Engineer: The target is a bacterial DUF433 domain-containing protein: MTSIATVVHSNPDILGGAPVFVGTRVPVRALIDYLGGGQPLSEFLEDFPSVTREQAVAAHEQMISFFNFSAPKPCYTEEPRTTE

The starting antibody Fv, numbered sequentially along each chain, is: VH: QVQLQQSDAELVKPGASVKISCKASGYTSTGLFMHWVKQKPEQGLEWIGYIHLEFDITKYNEKFKGKATLTADKSSSTAYMQLNSLTSEDSAVYFCKMGADMYWGQGTTLTVSS VL: DIVMTQSQKFMSTSLGNRVSVTCKASQNVNYRLAWFQQKPGQSPKTLIYSASNRVSGVPDRFTGSGSGTDFTLTINNVQSEDLAEYFCQQHYKYPYTFGGGTKLEIK

Modelled complex:
């Protein structure tokens, strides 16, 4: 599991310091809005191709853990890999 | 609480174009996806497409590509759907719907009549 | 396109009974299925999202179940205000298609 510090960072020169995916100008809020708006992860990745699936999953799982959500693990649009 | 207010009913002639608006007011913690849905009398619902109000990303049902154009004005929280080259087949009630599952506009009736 | 089938176009029941509305997807849509209620002359109202999650304010006599391809909306203790048409919609892959609807009559 990738830690949040390796997939998200803030830089004042990028979007006024808003949290972004490392190596991109894509705000983490976009992922939250897509998944919170009911869109599958695959549509987020299609629309923001500079973000890898690994980055998106790692960031989302870390946010779930940080906020101590009791909701079921999210179902990503592609079936979870059975060997995970 | 989010409320969606759509523009008034339209009566138009074949071949014209129309632009239906949907203004969101209030706040939601869910995504800013505005979906559009068509309903003809005695028929089911058809998904037309969506637009994301902040990022301006659109997705269309292939059936409506060329017929519908979705736009948004982020500063006024208003989505627009333009319908082109109208025929009687376009006569329907059109709904906007925001978020995955929660908020529907009141509907805009479009009548295309010669 | 994913085809959503509601095989029961009309259903009739009595007050207090339990009724089940079914919806079948032509391919796996996981849990990405919503149920809507539409009363005559009104906009649709969302009842259930993600197959089983009740929208706030919807009575608990409405329950959603199923996953994958087979889904059910169950209405317990049917009330007169439940006279409506009920639709399913998948939100797994665009175009986000609807079922054909099921009209519920209350005797």
């Amino acid at each position: 599991m990738t830690s949040i510090a390796t997939v998200v960072h803030s830089n004042p020169d990028i979007l006024g310091g808003a949290p972004v995916f490392v190596g991109t100008r894509v705000p983490v809020r976009a992922l939250i809005d897509y998944l919170g708006g009911g869109q599958p992860l695959s549509e987020f990745l299609e629309d923001f191709p500079s973000v890898t699936r690994e980055q998106a999953v790692a960031a989302h799982e870390q946010m779930i853990s940080f906020f101590n959500f009791s909701a079921p693990k999210p179902c990503y649009t592609e079936e979870p890999r059975t060997t995970e | 609480q989010v409320q969606l207010q759509q523009s008034d009913a339209e009566l138009v002639k074949p071949g014209a174009s129309v632009k239906i608006s949907c203004k969101a007011s209030g706040y939601t913690s869910t995504g800013l996806f505005m979906h559009w849905v068509k309903q003809k009398p005695e028929q089911g619902l058809e998904w037309i497409g969506y637009i994301h109000l902040e990022f301006d990303i659109t997705k269309y049902n292939e059936k409506f590509k060329g017929k519908a154009t979705l736009t948004a004005d982020k500063s006024s929280s208003t989505a627009y759907m333009q319908l082109n080259s109208l025929t009687s087949e376009d006569s329907a009630v059109y709904f906007c719907k925001m978020g995955a599952d929660m908020y529907w506009g009141q509907g805009t009736t479009l009548t295309v009549s010669s | 396109d994913i085809v959503m089938t509601q095989s029961q176009k009309f259903m009739s029941t009595s007050l207090g009974n339990r009724v089940s509305v079914t919806c079948k997807a032509s391919q796996n849509v996981n849990y990405r299925l919503a149920w809507f209620q539409q009363k005559p002359g009104q906009s649709p109202k969302t009842l259930i999202y993600s197959a089983s999650n009740r929208v706030s304010g919807v009575p608990d006599r409405f329950t959603g179940s199923g996953s994958g391809t087979d889904f059910t909306l169950t209405i317990n203790n049917v009330q007169s205000e439940d006279l409506a048409e009920y639709f399913c919609q998948q939100h797994y892959k665009y175009p986000y298609t609807f079922g054909g609807g099921t009209k519920l009559e209350i005797k």

How does it sit?

Analyst: It covers target residues from R29 to F48. Heavy-chain F33 rests against Y34, G37 and Q39, while heavy-chain CDR2 supplies hydrogen bonds to D33 and E43 and salt bridges to R29 and D47. The light chain contacts the G38–P40 loop, E43 and E46. All structures and outcomes here are computed predictions, not measurements.

Engineer: Heavy-chain G31, in CDR1, grazes target D33, G36 and G37. Is the binder improved by G31S?

Analyst: It appears not; predicted binding is about the same. Serine skims the same residues, apparently adding little. The baseline, our best design so far, stays.

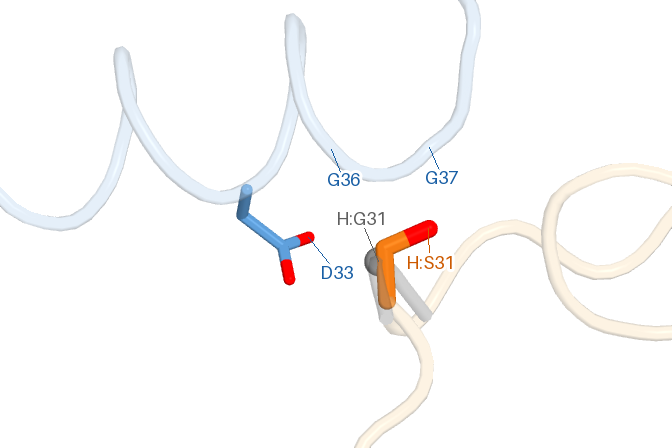
Heavy-chain G31S near target D33, G36 and G37, with the old side chain gray, the new one orange and target residues blue. Only one of the repeated predictions is pictured each time, with dashes for its possible hydrogen bonds; the discussion ignores those that don't recur across predictions.

Engineer: Take heavy-chain L32F and H52W with light-chain R32L. L32 brushes target D33, H52 hydrogen-bonds to it, and R32 bonds to the G38 backbone and lies against P40. Positive, negative or null for affinity?

Analyst: Strongly negative, most likely. No reliable binding arrangement emerges. Lost hydrogen bonds or added bulk could be responsible.

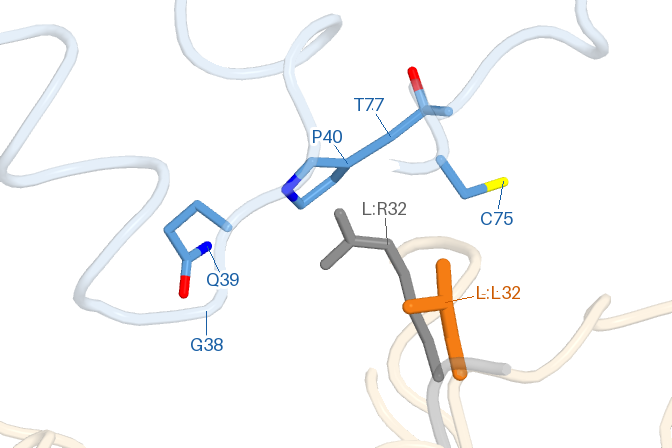
Light-chain R32L, overlaid on the baseline pose, near target G38, Q39 and P40.

Engineer: Do heavy-chain G31D and A100R with light-chain H91Y favour binding? G31 and A100 skim the target around G37; H91 hydrogen-bonds to Q39 and the G38 backbone.

Analyst: They are predicted to disfavour it heavily, and the placement becomes uncertain. Aspartate might repel target D33, or the larger side chains might crowd the loop.

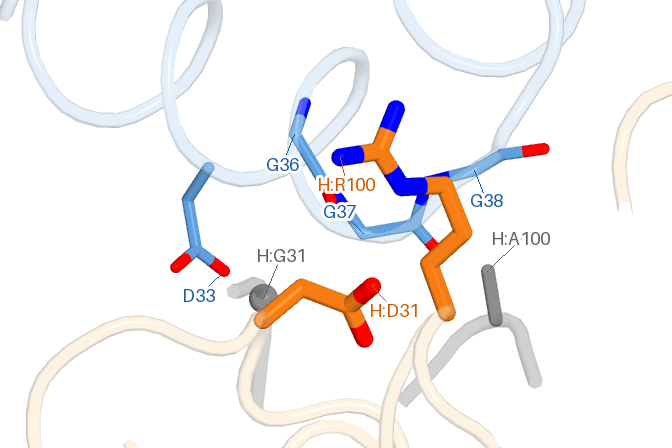
Heavy-chain A100R and G31D, overlaid on the baseline pose, near target D33, G36, G37 and G38.

Engineer: Heavy-chain Y50 hydrogen-bonds to target E43, E54 pairs with R29, and A100 grazes G37 and G38. Would a Y50F, E54T, A100P mutant bind better or worse?

Analyst: Worse than the baseline, by prediction. F50 only brushes Q39, T54 finds no lasting partner, and P100 skims G37. Light-chain Y94 and Y96 also lose their bonds to E46 and E43, so a thinner polar network is a plausible cause.

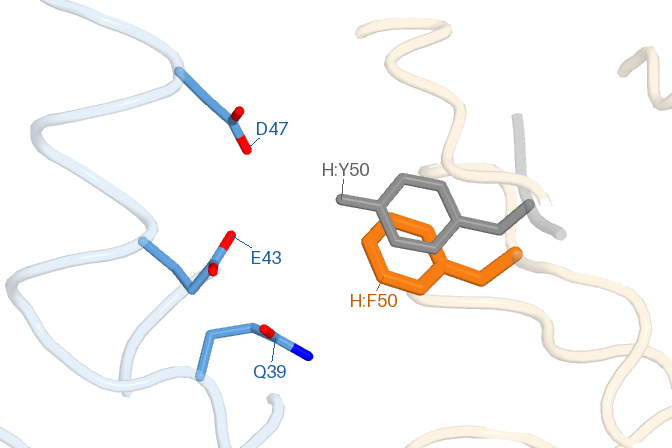
Heavy-chain Y50F beside target Q39, E43 and D47.

Engineer: Heavy-chain F55 lies against target A30 and F48. Is F55W predicted to be an improvement?

Analyst: No, roughly equal. Tryptophan contacts R29, A30, D33 and Y34 but leaves F48, seemingly an even trade.

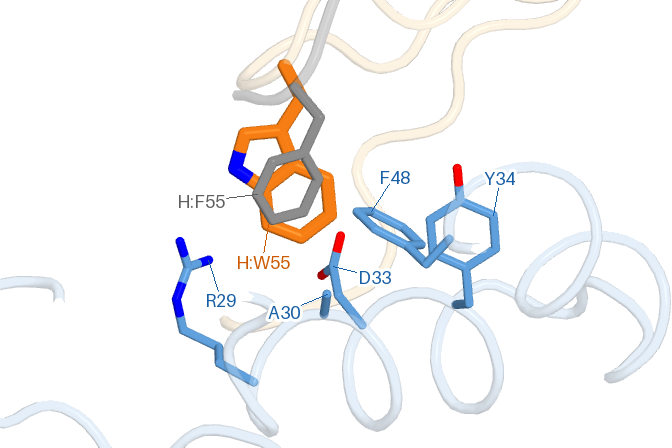
Heavy-chain F55W among target R29, A30, D33, Y34 and F48.

Engineer: Light-chain Y94, in CDR3, leans on target E43 and hydrogen-bonds to E46. Does Y94V improve the binder?

Analyst: It appears not; predicted binding worsens, with no dependable pose. Valine is short and nonpolar, so it probably cannot engage those carboxylates.

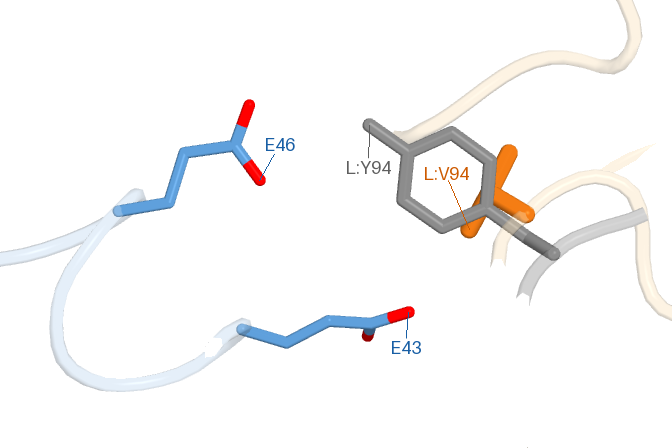
Light-chain Y94V near target E43 and E46.

Engineer: Heavy-chain H52, in CDR2, hydrogen-bonds to target D33. How does H52Y rate for affinity?

Analyst: Positive, most likely. Tyrosine keeps that bond and lays its ring against D33 and Y34, which probably fills the space better. Heavy-chain F33 and Y50 also gain packing, while F55 trades A30 for P27. H52Y joins the baseline.

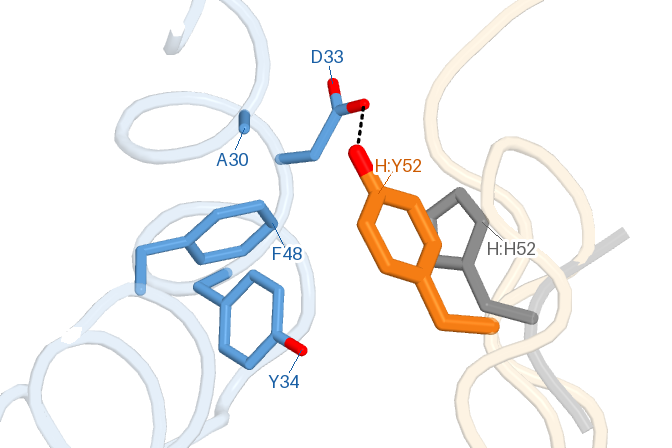
Heavy-chain H52Y beside target A30, D33, Y34 and F48.

Engineer: Now heavy-chain Y50F with light-chain S50T and Y92S. Y50 touches target Q39 and bonds to E43, S50 has no regular partner, and Y92 grazes P40, E79 and T83. Does this favour or disfavour binding?

Analyst: It strongly disfavours it in the prediction, leaving the pose unresolved. Losing the Y50 hydroxyl is a reasonable suspect, though it isn't isolated.

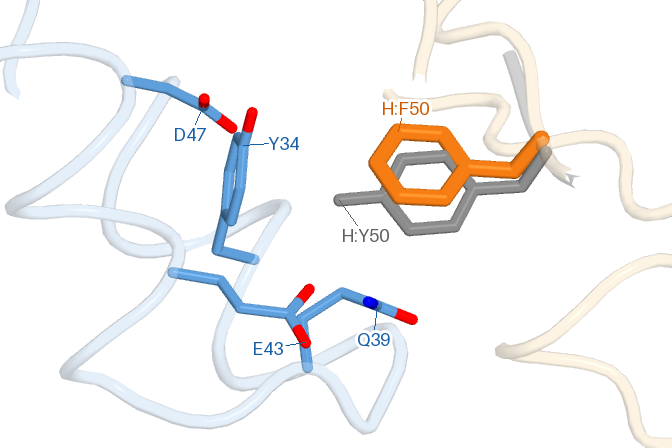
Heavy-chain Y50F, overlaid on the baseline pose, near target Y34, Q39, E43 and D47.

Engineer: Heavy-chain F33 nestles against target D33, Y34 and Q39. Light-chain Y92 brushes P40, E79 and T83, and Y96 bonds to Q39 and E43. Better or worse with F33W, Y92D and Y96F?

Analyst: Far worse, the prediction says, with no trustworthy placement. F96 cannot make those hydrogen bonds, tryptophan may be too large, and aspartate adds negative charge near an acidic surface. Any could matter.

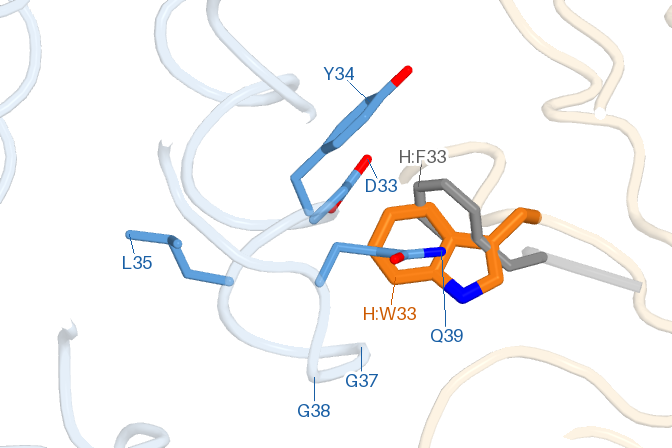
Heavy-chain F33W near target D33, Y34, G37 and Q39.

Engineer: Is heavy-chain F33L with light-chain R32V and Y94H a predicted improvement? F33 has those same contacts, R32 holds target G38 and P40, and Y94 meets E43 and E46.

Analyst: No, roughly equal. The binder shifts: L33 keeps Y34 and Q39, V32 touches T77, and H94 bonds to E43. Heavy-chain Y50 gains a bond to D47, while light-chain Y96 loses its bond to Q39. Gains and losses may cancel.

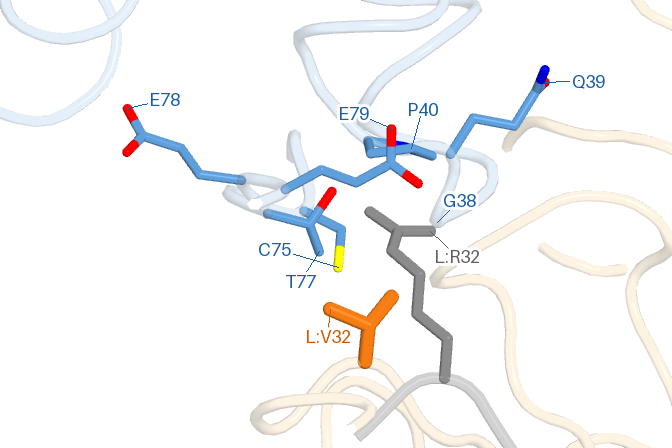
Light-chain R32V near target G38, P40 and T77.

Engineer: Heavy-chain Y50 and light-chain Y96 both contact target Q39 and E43, and heavy-chain Y52 engages D33 and Y34. Is the binder improved by Y50F, Y52E and Y96Q?

Analyst: It appears not; predicted binding falls sharply and no clear pose remains. The mutant removes both tyrosine hydroxyls serving E43 and puts a carboxylate near D33, each plausibly costly.

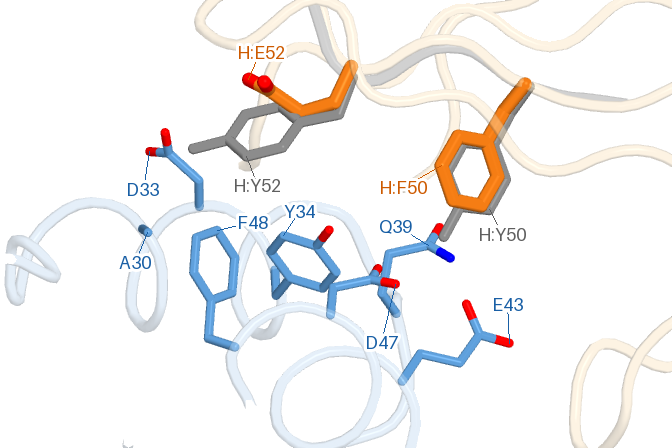
Heavy-chain Y52E and Y50F, overlaid on the baseline pose, near target D33, Y34, Q39 and E43.

Engineer: In this baseline, light-chain H91 only grazes target P40. Positive, negative or null for H91Y?

Analyst: Very negative, most likely. Tyrosine makes no sustained target contact, and light-chain Y94 switches its bond from E46 to E43. Those changes don't explain so large a drop.

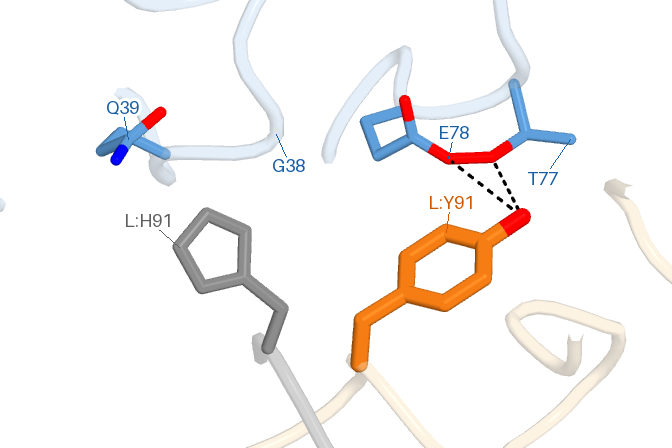
Light-chain H91Y near target G38, Q39, T77 and E78.

Engineer: Light-chain R32, in CDR1, bonds to the target's G38 backbone and rests on P40. Does R32Y favour binding?

Analyst: It is predicted to disfavour it greatly, with no convincing pose. The lost backbone bond might matter in this setting, but the earlier valine mutant loses it too and holds level, so the cause is unclear.

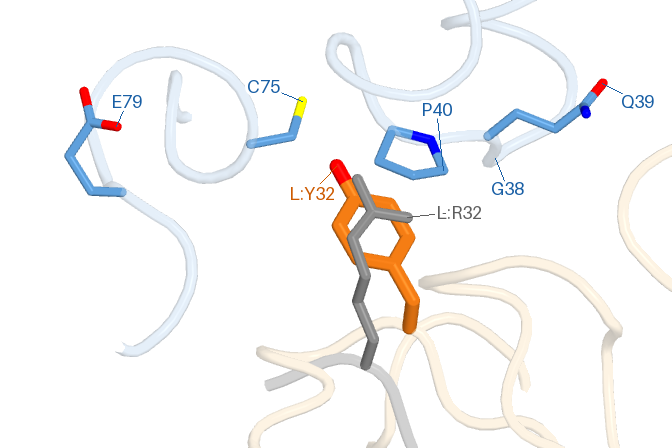
Light-chain R32Y near target G38, Q39 and P40.

Engineer: Heavy-chain F55 touches target P27 and F48, A100 in CDR3 skims G37, and light-chain Y94 meets E43 and E46. Would F55L, A100K and Y94R together bind better or worse?

Analyst: Better, by prediction. The pose moves, and light-chain R94 forms salt bridges with E43, E46 and D47. Heavy-chain L55 keeps P27 and F48, K100 settles against G37, and I57 leaves D47. A long cation suits that acidic cluster, though the credit belongs to the set. All three swaps enter the baseline.

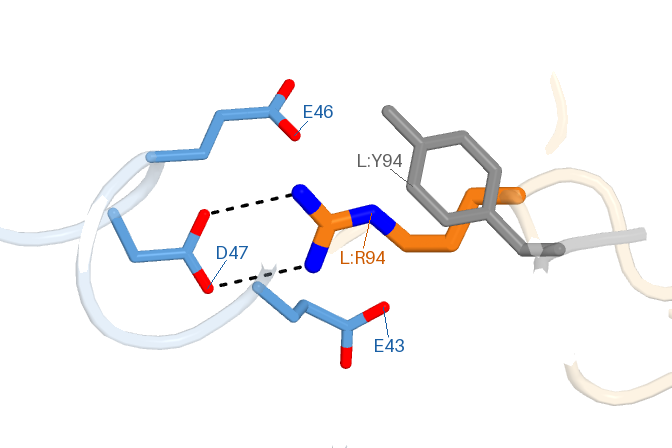
Light-chain Y94R beside target E43, E46 and D47.

Engineer: Heavy-chain Y52 now contacts target A30, D33 and Y34, light-chain R32 rests on P40, and R94 holds the acidic cluster. Are Y52W, R32Y and R94N predicted to improve on that?

Analyst: No, a large step backward, with the placement in doubt. Asparagine cannot form the salt bridges, and tryptophan may fit poorly beside D33.

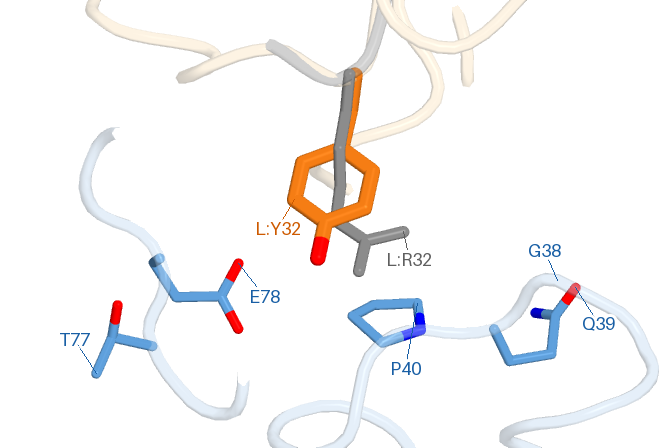
Light-chain R32Y, overlaid on the baseline pose, near target G38, Q39 and P40.

Engineer: With light-chain R32 still against target P40, is the binder improved by R32W?

Analyst: It appears not; predicted binding holds level. Tryptophan spreads across G38, Q39, P40 and C75. A ring evidently can fit here, but the wider contact brings no gain.

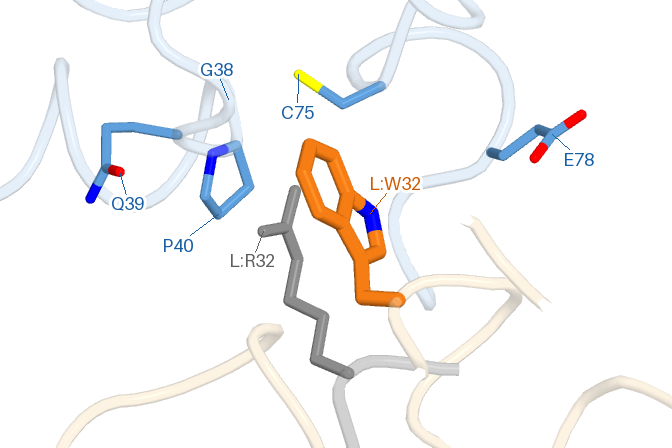
Light-chain R32W beside target G38, Q39, P40 and C75.

Engineer: Heavy-chain G31 brushes target D33 and G37, E54 forms a salt bridge with R29, and light-chain R32 touches P40. How do G31S, E54F and R32Y rate?

Analyst: Positive for affinity, most likely. Heavy-chain F54 lies against P27 and R29, while S31 only grazes G37. Light-chain Y32 covers G38 and P40, H91 regains its G38 backbone bond, and Y92 closes on P40. Rings against prolines may contribute, but no swap is isolated. Since R32Y alone does badly on an earlier baseline, its effect seems to depend on context. All three are kept.

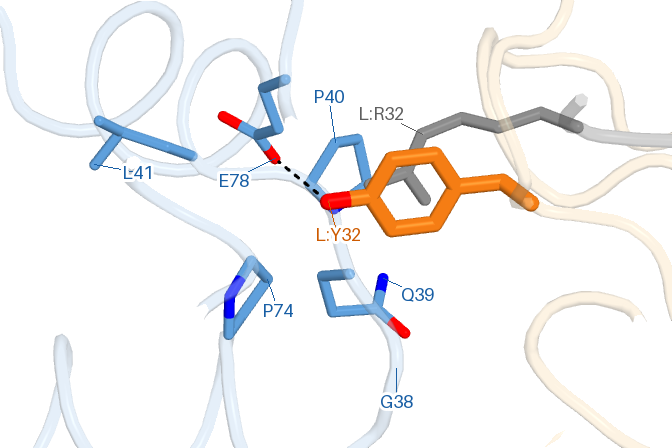
Light-chain R32Y beside target G38, Q39 and P40.

Engineer: Heavy-chain L32 touches target D33, K100 bonds to the G36 backbone and contacts G37, and light-chain Y32 covers G38 and P40. Do L32I, K100V and Y32F favour or disfavour binding?

Analyst: Neither, the prediction suggests. I32 keeps D33, V100 only skims G37 and G38, and F32 keeps both contacts while adding C75. Neither the lysine's bond nor the tyrosine's hydroxyl seems indispensable in this combination. The baseline stays.

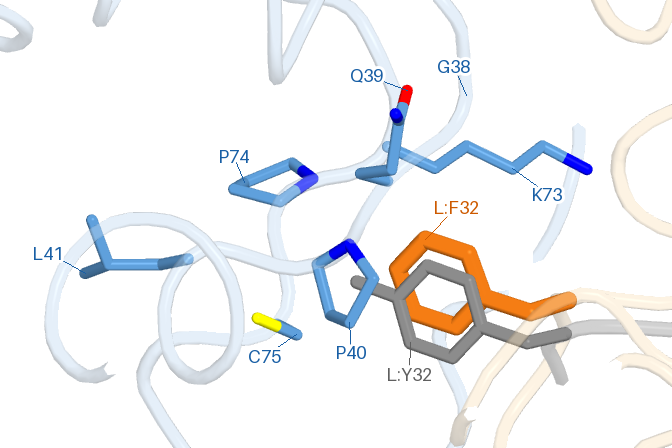
Light-chain Y32F beside target G38, P40 and C75.

Engineer: Which design comes out best?

Analyst: The one carrying heavy-chain G31S, H52Y, E54F, F55L and A100K with light-chain R32Y and Y94R. It is predicted to bind far better than the start, with moderate confidence in the interface.

Its sequence is: VH: QVQLQQSDAELVKPGASVKISCKASGYTSTSLFMHWVKQKPEQGLEWIGYIYLFLDITKYNEKFKGKATLTADKSSSTAYMQLNSLTSEDSAVYFCKMGKDMYWGQGTTLTVSS VL: DIVMTQSQKFMSTSLGNRVSVTCKASQNVNYYLAWFQQKPGQSPKTLIYSASNRVSGVPDRFTGSGSGTDFTLTINNVQSEDLAEYFCQQHYKRPYTFGGGTKLEIK

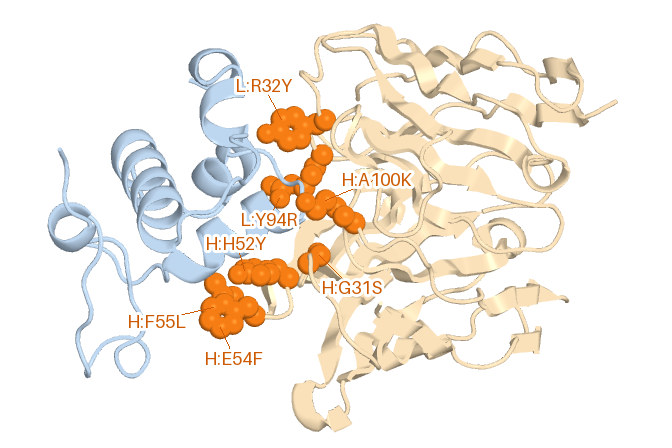
The final complex, with the target pale blue, the binder pale orange and side chains differing from the start as orange spheres.

Engineer: What does this target want from a binder?

Analyst: The predictions favour polar partners for its acidic helix: arginine at light-chain 94 facing E43, E46 and D47, lysine at heavy-chain 59 facing D47, and tyrosines at heavy-chain 50 and light-chain 96 bonding to E43. At heavy-chain 52 they favour tyrosine, which bonds to D33 while covering A30 and Y34, the only swap that improves the prediction when tried alone.

Elsewhere they favour nonpolar surface: heavy-chain F33 against Y34 and Q39, and F54, L55 and I57 over P27, R29 and F48. The G38–P40 loop suits histidine at light-chain 91 and, with the accompanying swaps, a ring at light-chain 32.

Avoid valine at light-chain 94 and tyrosine at light-chain 91. On weaker evidence from combined swaps, also avoid new acidic side chains near D33, tryptophan at heavy-chain 52, and removing the hydroxyls that serve E43.